# Nanobody substitutions against cytokine-like protein 1

The starting design is a 115-residue nanobody (VHH) that sits against cytokine-like protein 1 from Ostariophysi, using both its CDR loops and its framework.

Target sequence, possibly a single domain: MLRNTLCFLTLVPLVWGQPYPIPPTCYTKVLTMGKEISQRVVEMKTSHDTRSCTHHMPYLNIDVHNACVMHTMNSYMSMLDGLRQRRCGYSRRVQALRGMIRQLYIIMSQRCHGELVFTVDNCAALERRPMGG

Starting nanobody: QVQLQESGGGLVQPGGSLRLSCAASGSISSIKAMGWYRQPPGKQREWVATIASGGTTKYADSVKGRFAISRDNAKNTVYLQMNDLKPEDTAVYYCNAMERFTESWGQGTQVTVSS

The two are predicted to dock like this:
Amino acid sequence: MLRNTLCFLTLVPLVWGQPYPIPPTCYTKVLTMGKEISQRVVEMKTSHDTRSCTHHMPYLNIDVHNACVMHTMNSYMSMLDGLRQRRCGYSRRVQALRGMIRQLYIIMSQRCHGELVFTVDNCAALERRPMGG
Amino acid sequence: QVQLQESGGGLVQPGGSLRLSCAASGSISSIKAMGWYRQPPGKQREWVATIASGGTTKYADSVKGRFAISRDNAKNTVYLQMNDLKPEDTAVYYCNAMERFTESWGQGTQVTVSS
């Protein structure tokens, strides 16, 4: 007995009139943050204010489909925490990057768990060879 | 660039079934996963199901046991079999393709469950 579902077809103006683009998904958010983090790592390793402390650190490629990326982010935050008490270790660039990595880790560990599907679990694929390594 | 085309939406009675299709074209070798999202009238878009390139599937709790996602690699097409449909399944259904650094969306197909 299902007699009363047609009345909501009159809500077409509400759906039609909404100016929203397709709302971002958790996947869209983590993908965007991952791109930004990767770019900021390159900037940190090459910028004159931070490269003296950081040029030896690996690149951080955020592949949100690789389950090992969670471990890689933790390791990278530990490396940033382990920087000596040098001027470049205090820079806003380094502190902001560490914060962004933490935020992405939290978002991925708690919000995308059902939505985001890892297709690979391969830590070696995420590692860049250390310079001098 | 991946292009996605949904089809198979329509009007169905409660308890009925529909099968949605999403055909992928373009640079399809880069696709890591494909999925379905839906946007009910006046509500936020919600995740429905995902199938990874390796075959792993996942479902939202609200559709487990009723919906099945599958893929035909020869046709580069992902399907969503929707069984035991309920009025609350009424929504625009969007196909999504997930690549390493970007995503692509279809235009959506309307599913309406009513008597």

Numbering is sequential along each chain and follows no antibody scheme. All structures and outcomes come from computation, and none has been measured experimentally.

The binder's CDR3 meets target helix residues Tyr27, Thr28 and Lys35, and forms a salt bridge to Asp63 in a loop. CDR1 touches target His65, and CDR2 rests on Val117. The framework covers target Ile22, Pro23, Thr25, Gly114 and Glu115. Each round modifies the parent sequence, meaning the best design so far, and is compared with it.

## Round 1

Binder lysine 58, which lies against target Val117, is changed to tryptophan. The variant comes out far behind in the prediction and is dropped. The model cannot place it reliably, perhaps because the rigid indole is too bulky beside this target loop.

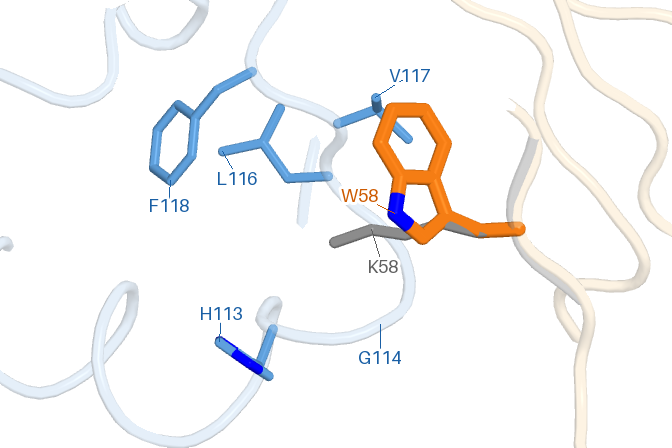
Lysine 58 to tryptophan, overlaid on the parent pose near target Gly114 and Val117, with the old side chain gray, the new one orange and target residues blue. In every panel, a dashed line is a polar contact in that particular model; the discussion ignores those that don't recur across predictions.

## Round 2

Binder threonine 102, which grazes target Tyr27, Leu31 and Lys35, goes to serine. Predicted affinity is about the same, and the parent sequence stays. Serine is just as peripheral, although binder Glu103 gains contact with target Leu31. The threonine methyl group seems to contribute little.

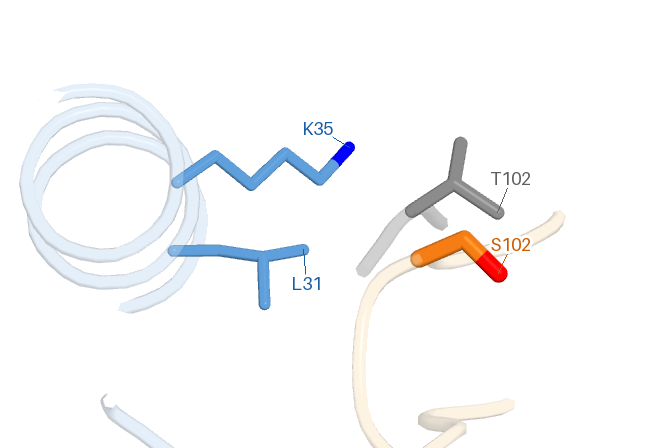
Threonine 102 to serine, with target Leu31 and Lys35.

## Round 3

The binder takes two substitutions, threonine 50 to isoleucine and glutamate 103 to aspartate. Thr50 touches target Val117, while Glu103 rests on target Tyr27 and hydrogen-bonds to Thr28. The pair is inferior by the score and is discarded. No dependable pose emerges. Aspartate may be too short to reach Thr28, but isoleucine could also be responsible.

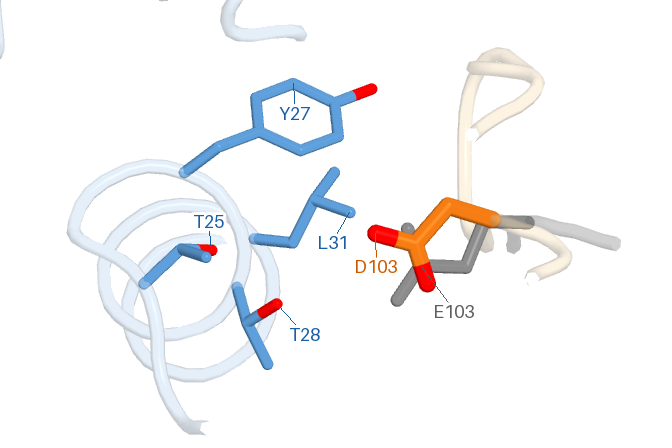
Glutamate 103 to aspartate, with target Tyr27, Thr28 and Leu31.

## Round 4

Binder serine 53 and glutamate 103 both go to arginine. Ser53 brushes target Thr119, and Glu103 engages target Tyr27 and Thr28. By the model, this variant is far less likely to bind, so it is dropped. Its placement is uncertain. Charge reversal at 103 is a plausible cause, though this round does not isolate it.

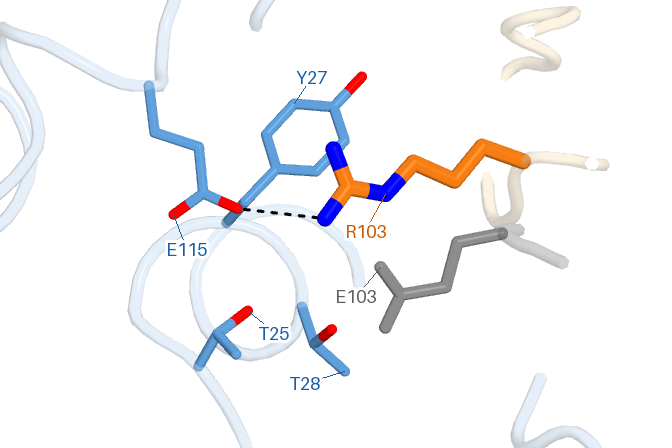
Glutamate 103 to arginine, with target Thr25, Tyr27 and Thr28.

## Round 5

In CDR3, arginine 100 to phenylalanine accompanies threonine 102 to lysine. Arg100 forms the salt bridge with target Asp63, while Thr102 skims target Tyr27, Leu31 and Lys35. Predicted affinity is lower, and neither substitution is kept. There is no trustworthy pose to inspect, but an aromatic ring beside Asp63 or a positive charge near Lys35 could be unfavorable.

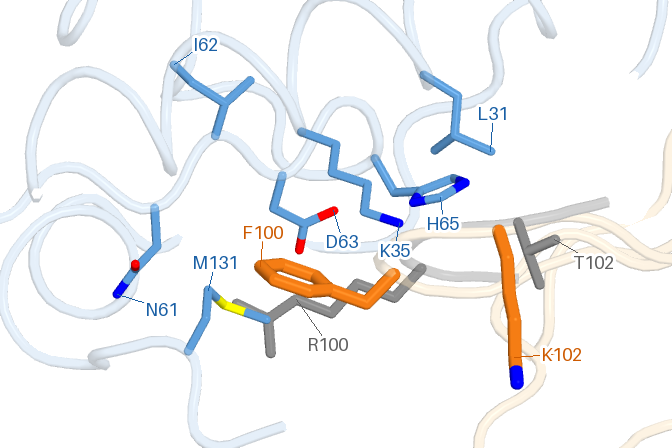
Arginine 100 to phenylalanine and threonine 102 to lysine, with target Lys35 and Asp63.

## Round 6

Binder lysine 32, which leans on target His65, is changed to asparagine. The prediction is essentially level, leaving the parent sequence in place. The pose shifts, and binder Trp105 loses target Ile22. Asn32 still touches His65, suggesting that this contact does not require lysine.

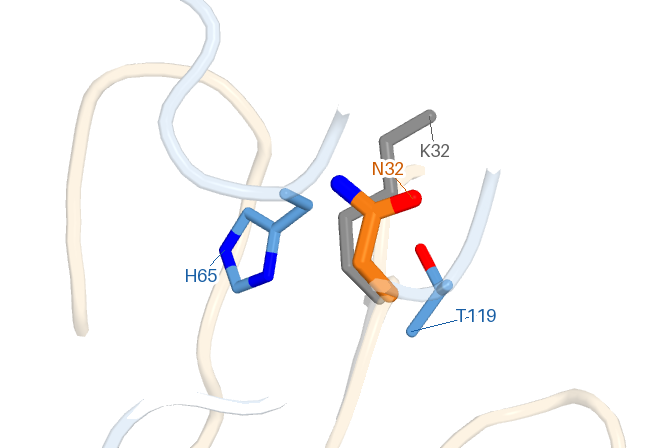
Lysine 32 to asparagine, with target His65 and Thr119.

## Round 7

Binder alanine 52, in slight contact with target Val117 and Thr119, goes to glycine. The score scarcely changes, and alanine stays. Glycine keeps the same marginal contacts. Binder Tyr37 loses its hydrogen bond to target Glu115, apparently at little cost.

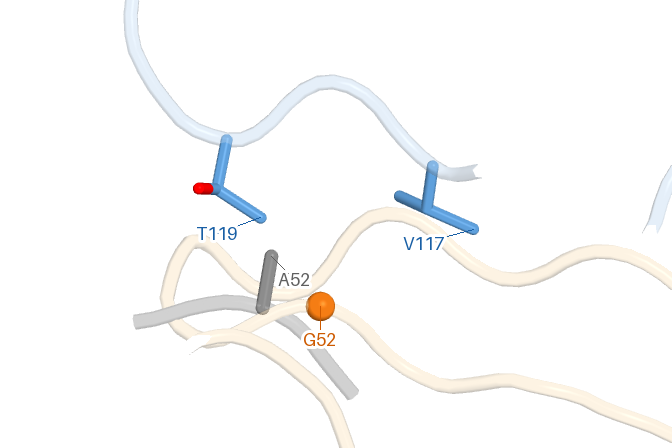
Alanine 52 to glycine, with target Val117 and Thr119.

## Round 8

Binder arginine 100, the salt-bridge partner of target Asp63, is changed to valine. The variant comes out ahead in the prediction and becomes the parent sequence.

Val100 still touches Asp63, and in a shifted pose binder Lys32 takes over the salt bridge. Binder Met98 gains target Leu31, and binder Phe101 gains target Gly34. CDR3 gives up backbone hydrogen bonds to target Tyr27 and Lys35, along with the contact between its Glu103 and Tyr27. The compact valine probably lets the loop settle differently while Asp63 still has a charged partner.

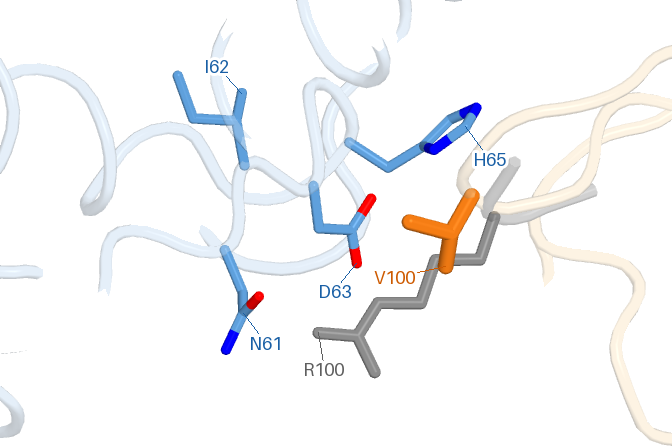
Arginine 100 to valine, with target Asn61, Asp63 and His65.

## Round 9

The binder substitutions are lysine 58 to asparagine and methionine 98 to glycine. Lys58 touches target Val117 and lies near the positively charged Arg111, while Met98 rests on target Tyr27 and Leu31. Predicted affinity is much higher, and both are carried forward.

Asn58 sits against target Gly114 and hydrogen-bonds to its backbone, whereas Gly98 hardly reaches Tyr27. Less charge repulsion, the new bond or more room for CDR3 could each help, and their shares cannot be separated.

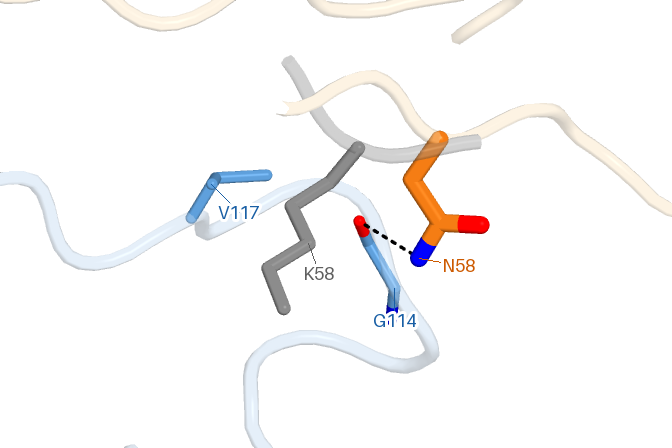
Lysine 58 to asparagine, with target Gly114 and Val117.

## Round 10

CDR3 receives glycine 98 to threonine and glutamate 103 to tyrosine. Gly98 grazes target Tyr27, while Glu103 hydrogen-bonds to target Thr28 and touches Leu31. The result is far inferior by the score and is set aside. The model finds no convincing pose. Either larger side chain might crowd the target helix.

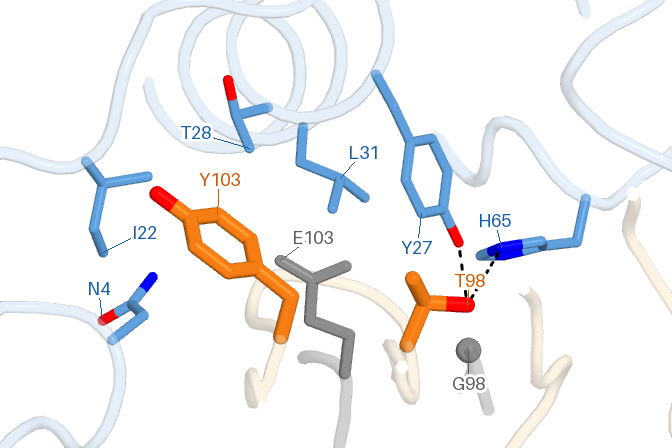
Glycine 98 to threonine and glutamate 103 to tyrosine, with target Tyr27, Thr28 and Leu31.

## Round 11

Binder phenylalanine 101, which covers target Gly34, Lys35 and Ser38, goes to leucine. The model rates the variant less likely to bind, so phenylalanine stays. Leucine keeps only Lys35. A flat ring probably suits the shallow surface that glycine leaves on the helix.

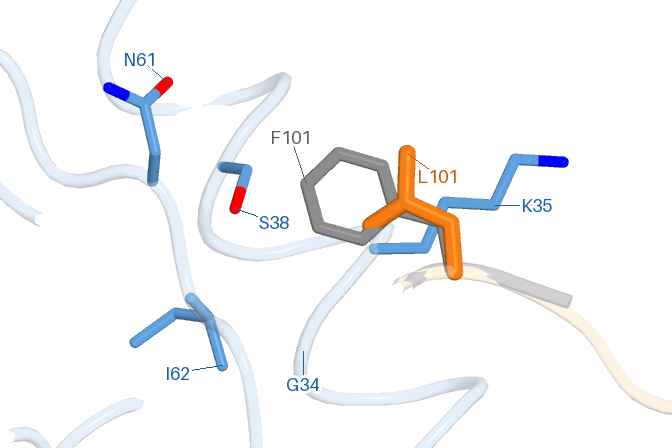
Phenylalanine 101 to leucine, with target Gly34, Lys35 and Ser38.

## Round 12

Binder glutamate 103, which hydrogen-bonds to target Thr28 and lies against Leu31, is changed to lysine. Predicted affinity is far lower, and the substitution is dropped. No reliable pose is found. Here position 103 alone is responsible, possibly because lysine reverses the charge and cannot accept a hydrogen bond from Thr28.

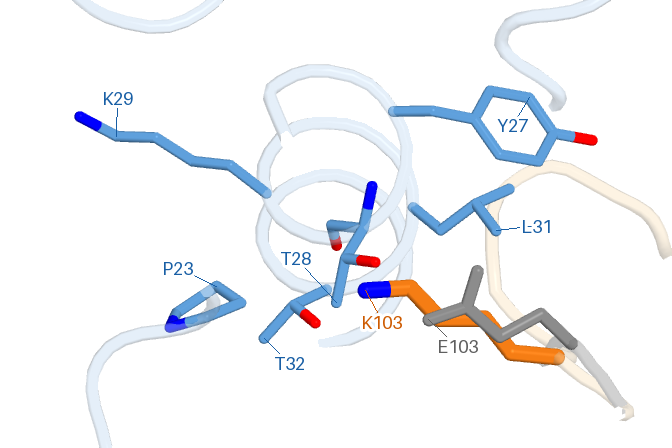
Glutamate 103 to lysine, overlaid on the parent pose near target Thr28, Lys29 and Leu31.

## Round 13

Binder threonine 56 goes to arginine, and phenylalanine 101 to tyrosine. Thr56 touches target Val117, and Phe101 spans target Gly34, Lys35 and Ser38. The pair is superior by the score and enters the parent sequence.

Arg56 keeps Val117, hydrogen-bonds to the target Phe118 backbone and forms a salt bridge with Asp121. Tyr101 preserves the ring contacts and adds a hydrogen bond to Ser38, while binder Asn58 fits less closely against target Gly114. Both substitutions add polar bonds to existing packing, so either may explain the gain.

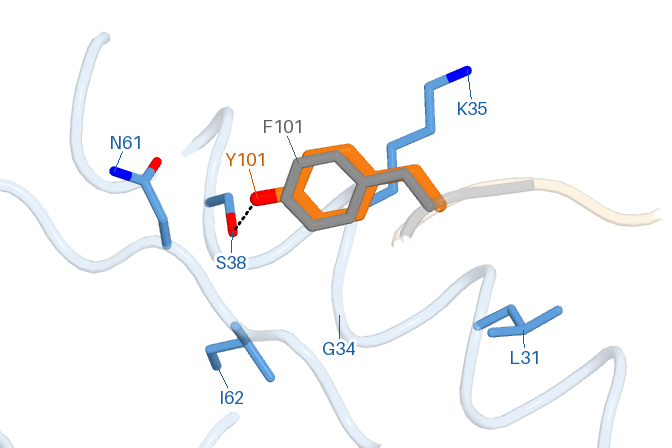
Phenylalanine 101 to tyrosine, with target Gly34, Lys35 and Ser38.

## Round 14

This round changes binder lysine 32 to asparagine and arginine 56 to lysine. Lys32 pairs with target Asp63 and touches His65, while Arg56 engages target Val117, Phe118 and Asp121. The variant comes out behind in the prediction and is discarded.

Asn32 keeps only His65, and Lys56 only Val117. The lost salt bridges are a likely cause. Asparagine was tolerated in round 6, but Lys32 had no bridge to lose then.

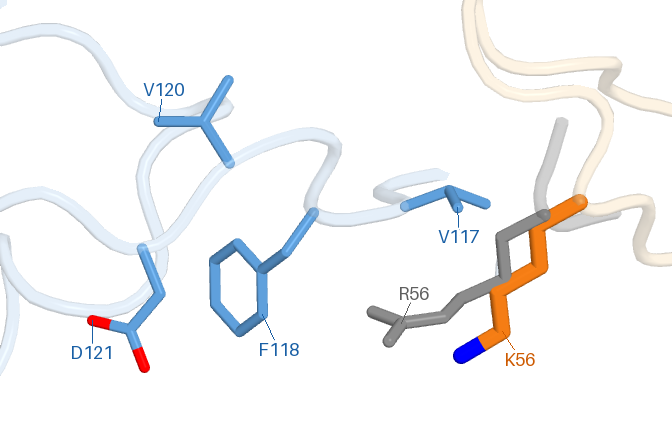
Arginine 56 to lysine, with target Val117, Phe118 and Asp121.

## Round 15

Binder lysine 32 goes to histidine, and glutamate 99 to leucine. Lys32 contacts target Asp63 and His65, whereas Glu99 only brushes target Leu31 and His65. Binding is far less likely by the model, and the parent sequence stays.

His32 keeps His65 and hydrogen-bonds to target Thr119 but loses the Asp63 bridge, while Leu99 remains peripheral. Binder Ala52 loses Thr119, and binder Arg56 loses its bridge to target Asp121. Weaker charge pairing may explain the drop, though neither substitution is isolated.

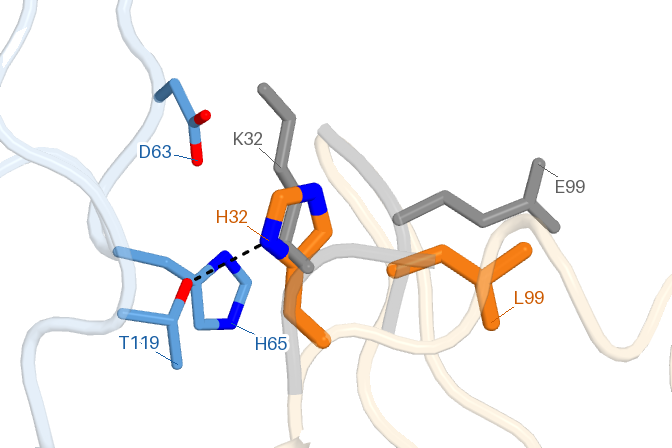
Lysine 32 to histidine and glutamate 99 to leucine, with target Asp63, His65 and Thr119.

## Round 16

The binder takes asparagine 58 to glutamine and tyrosine 101 to methionine. Asn58 bonds to the target Gly114 backbone, and Tyr101 covers target Gly34, Lys35 and Ser38. The pair falls far behind in the prediction and is not kept.

Gln58 bonds to the backbones of target Gly114 and Leu116 and touches Val117. Met101 reaches target Asn61 but loses Gly34 and the Ser38 hydrogen bond. The salt bridges from binder Lys32 and Arg56 also disappear, and these losses seem to outweigh the added contacts.

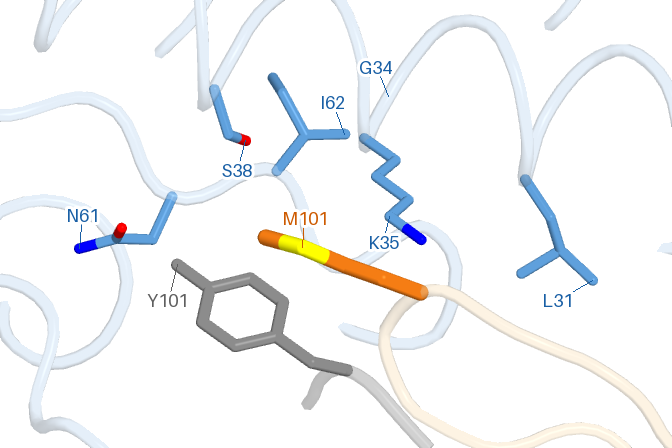
Tyrosine 101 to methionine, with target Gly34, Ser38 and Asn61.

## Round 17

Binder arginine 56 goes to lysine, and valine 100 to leucine. Arg56 engages target Val117, Phe118 and Asp121, and Val100 touches target Asp63. Predicted affinity is about unchanged, so the parent sequence stays.

Leu100 keeps Asp63, and binder Tyr101 loses some contact with target Ser38. Lys56 gives up the Phe118 bond but, unlike in round 14, retains the Asp121 bridge. This suggests that the charge pairing matters more than arginine itself.

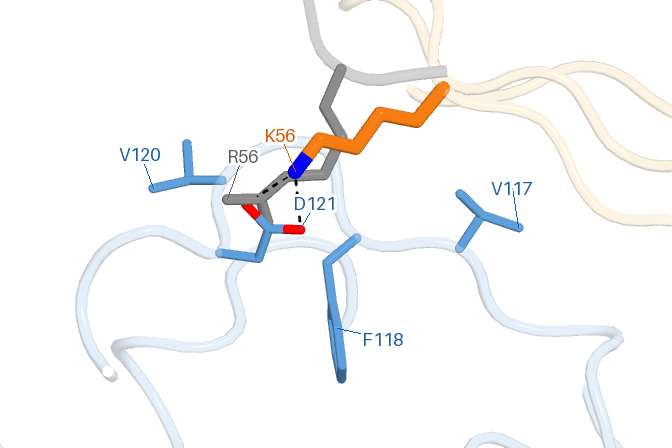
Arginine 56 to lysine, beside target Val117, Val120 and Asp121.

## The best design and what the target wants

The round 13 design is best overall and comes out far ahead of the start in the prediction, with a confidently modelled interface. It carries threonine 56 to arginine, lysine 58 to asparagine, methionine 98 to glycine, arginine 100 to valine and phenylalanine 101 to tyrosine.

Final nanobody: QVQLQESGGGLVQPGGSLRLSCAASGSISSIKAMGWYRQPPGKQREWVATIASGGRTNYADSVKGRFAISRDNAKNTVYLQMNDLKPEDTAVYYCNAGEVYTESWGQGTQVTVSS

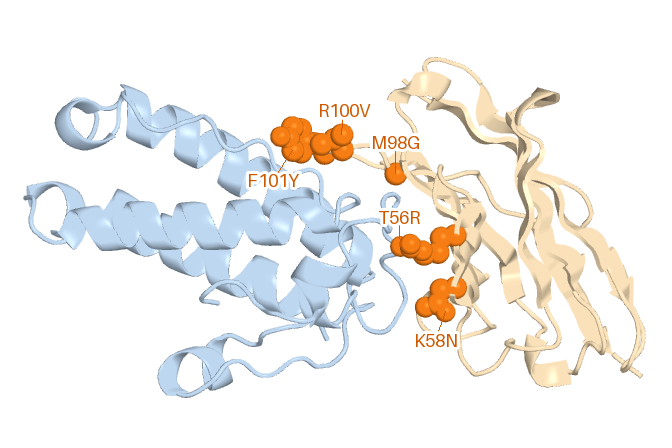
The final complex, with the target pale blue, the binder pale orange and side chains that differ from the start as orange spheres.

Along the target helix, the predictions favor an aromatic ring at binder position 101, over Gly34, Lys35 and Ser38, and glutamate at binder position 103, bonded to Thr28. At the target loops they favor positive partners for the aspartates: binder Lys32 for Asp63, and arginine or possibly lysine at binder position 56 for Asp121.

Elsewhere on the binder, they favor a modest aliphatic side chain at 100, and asparagine at 58 together with glycine at 98. Binder Tyr37, Trp47, Thr50, Ala52 and Trp105 complete the modelled interface around target Thr25, Gly114, Glu115, Val117 and Thr119. The predictions argue against tryptophan at 58, removing the ring at 101, replacing Glu103, and combinations that cost both aspartates their salt bridges.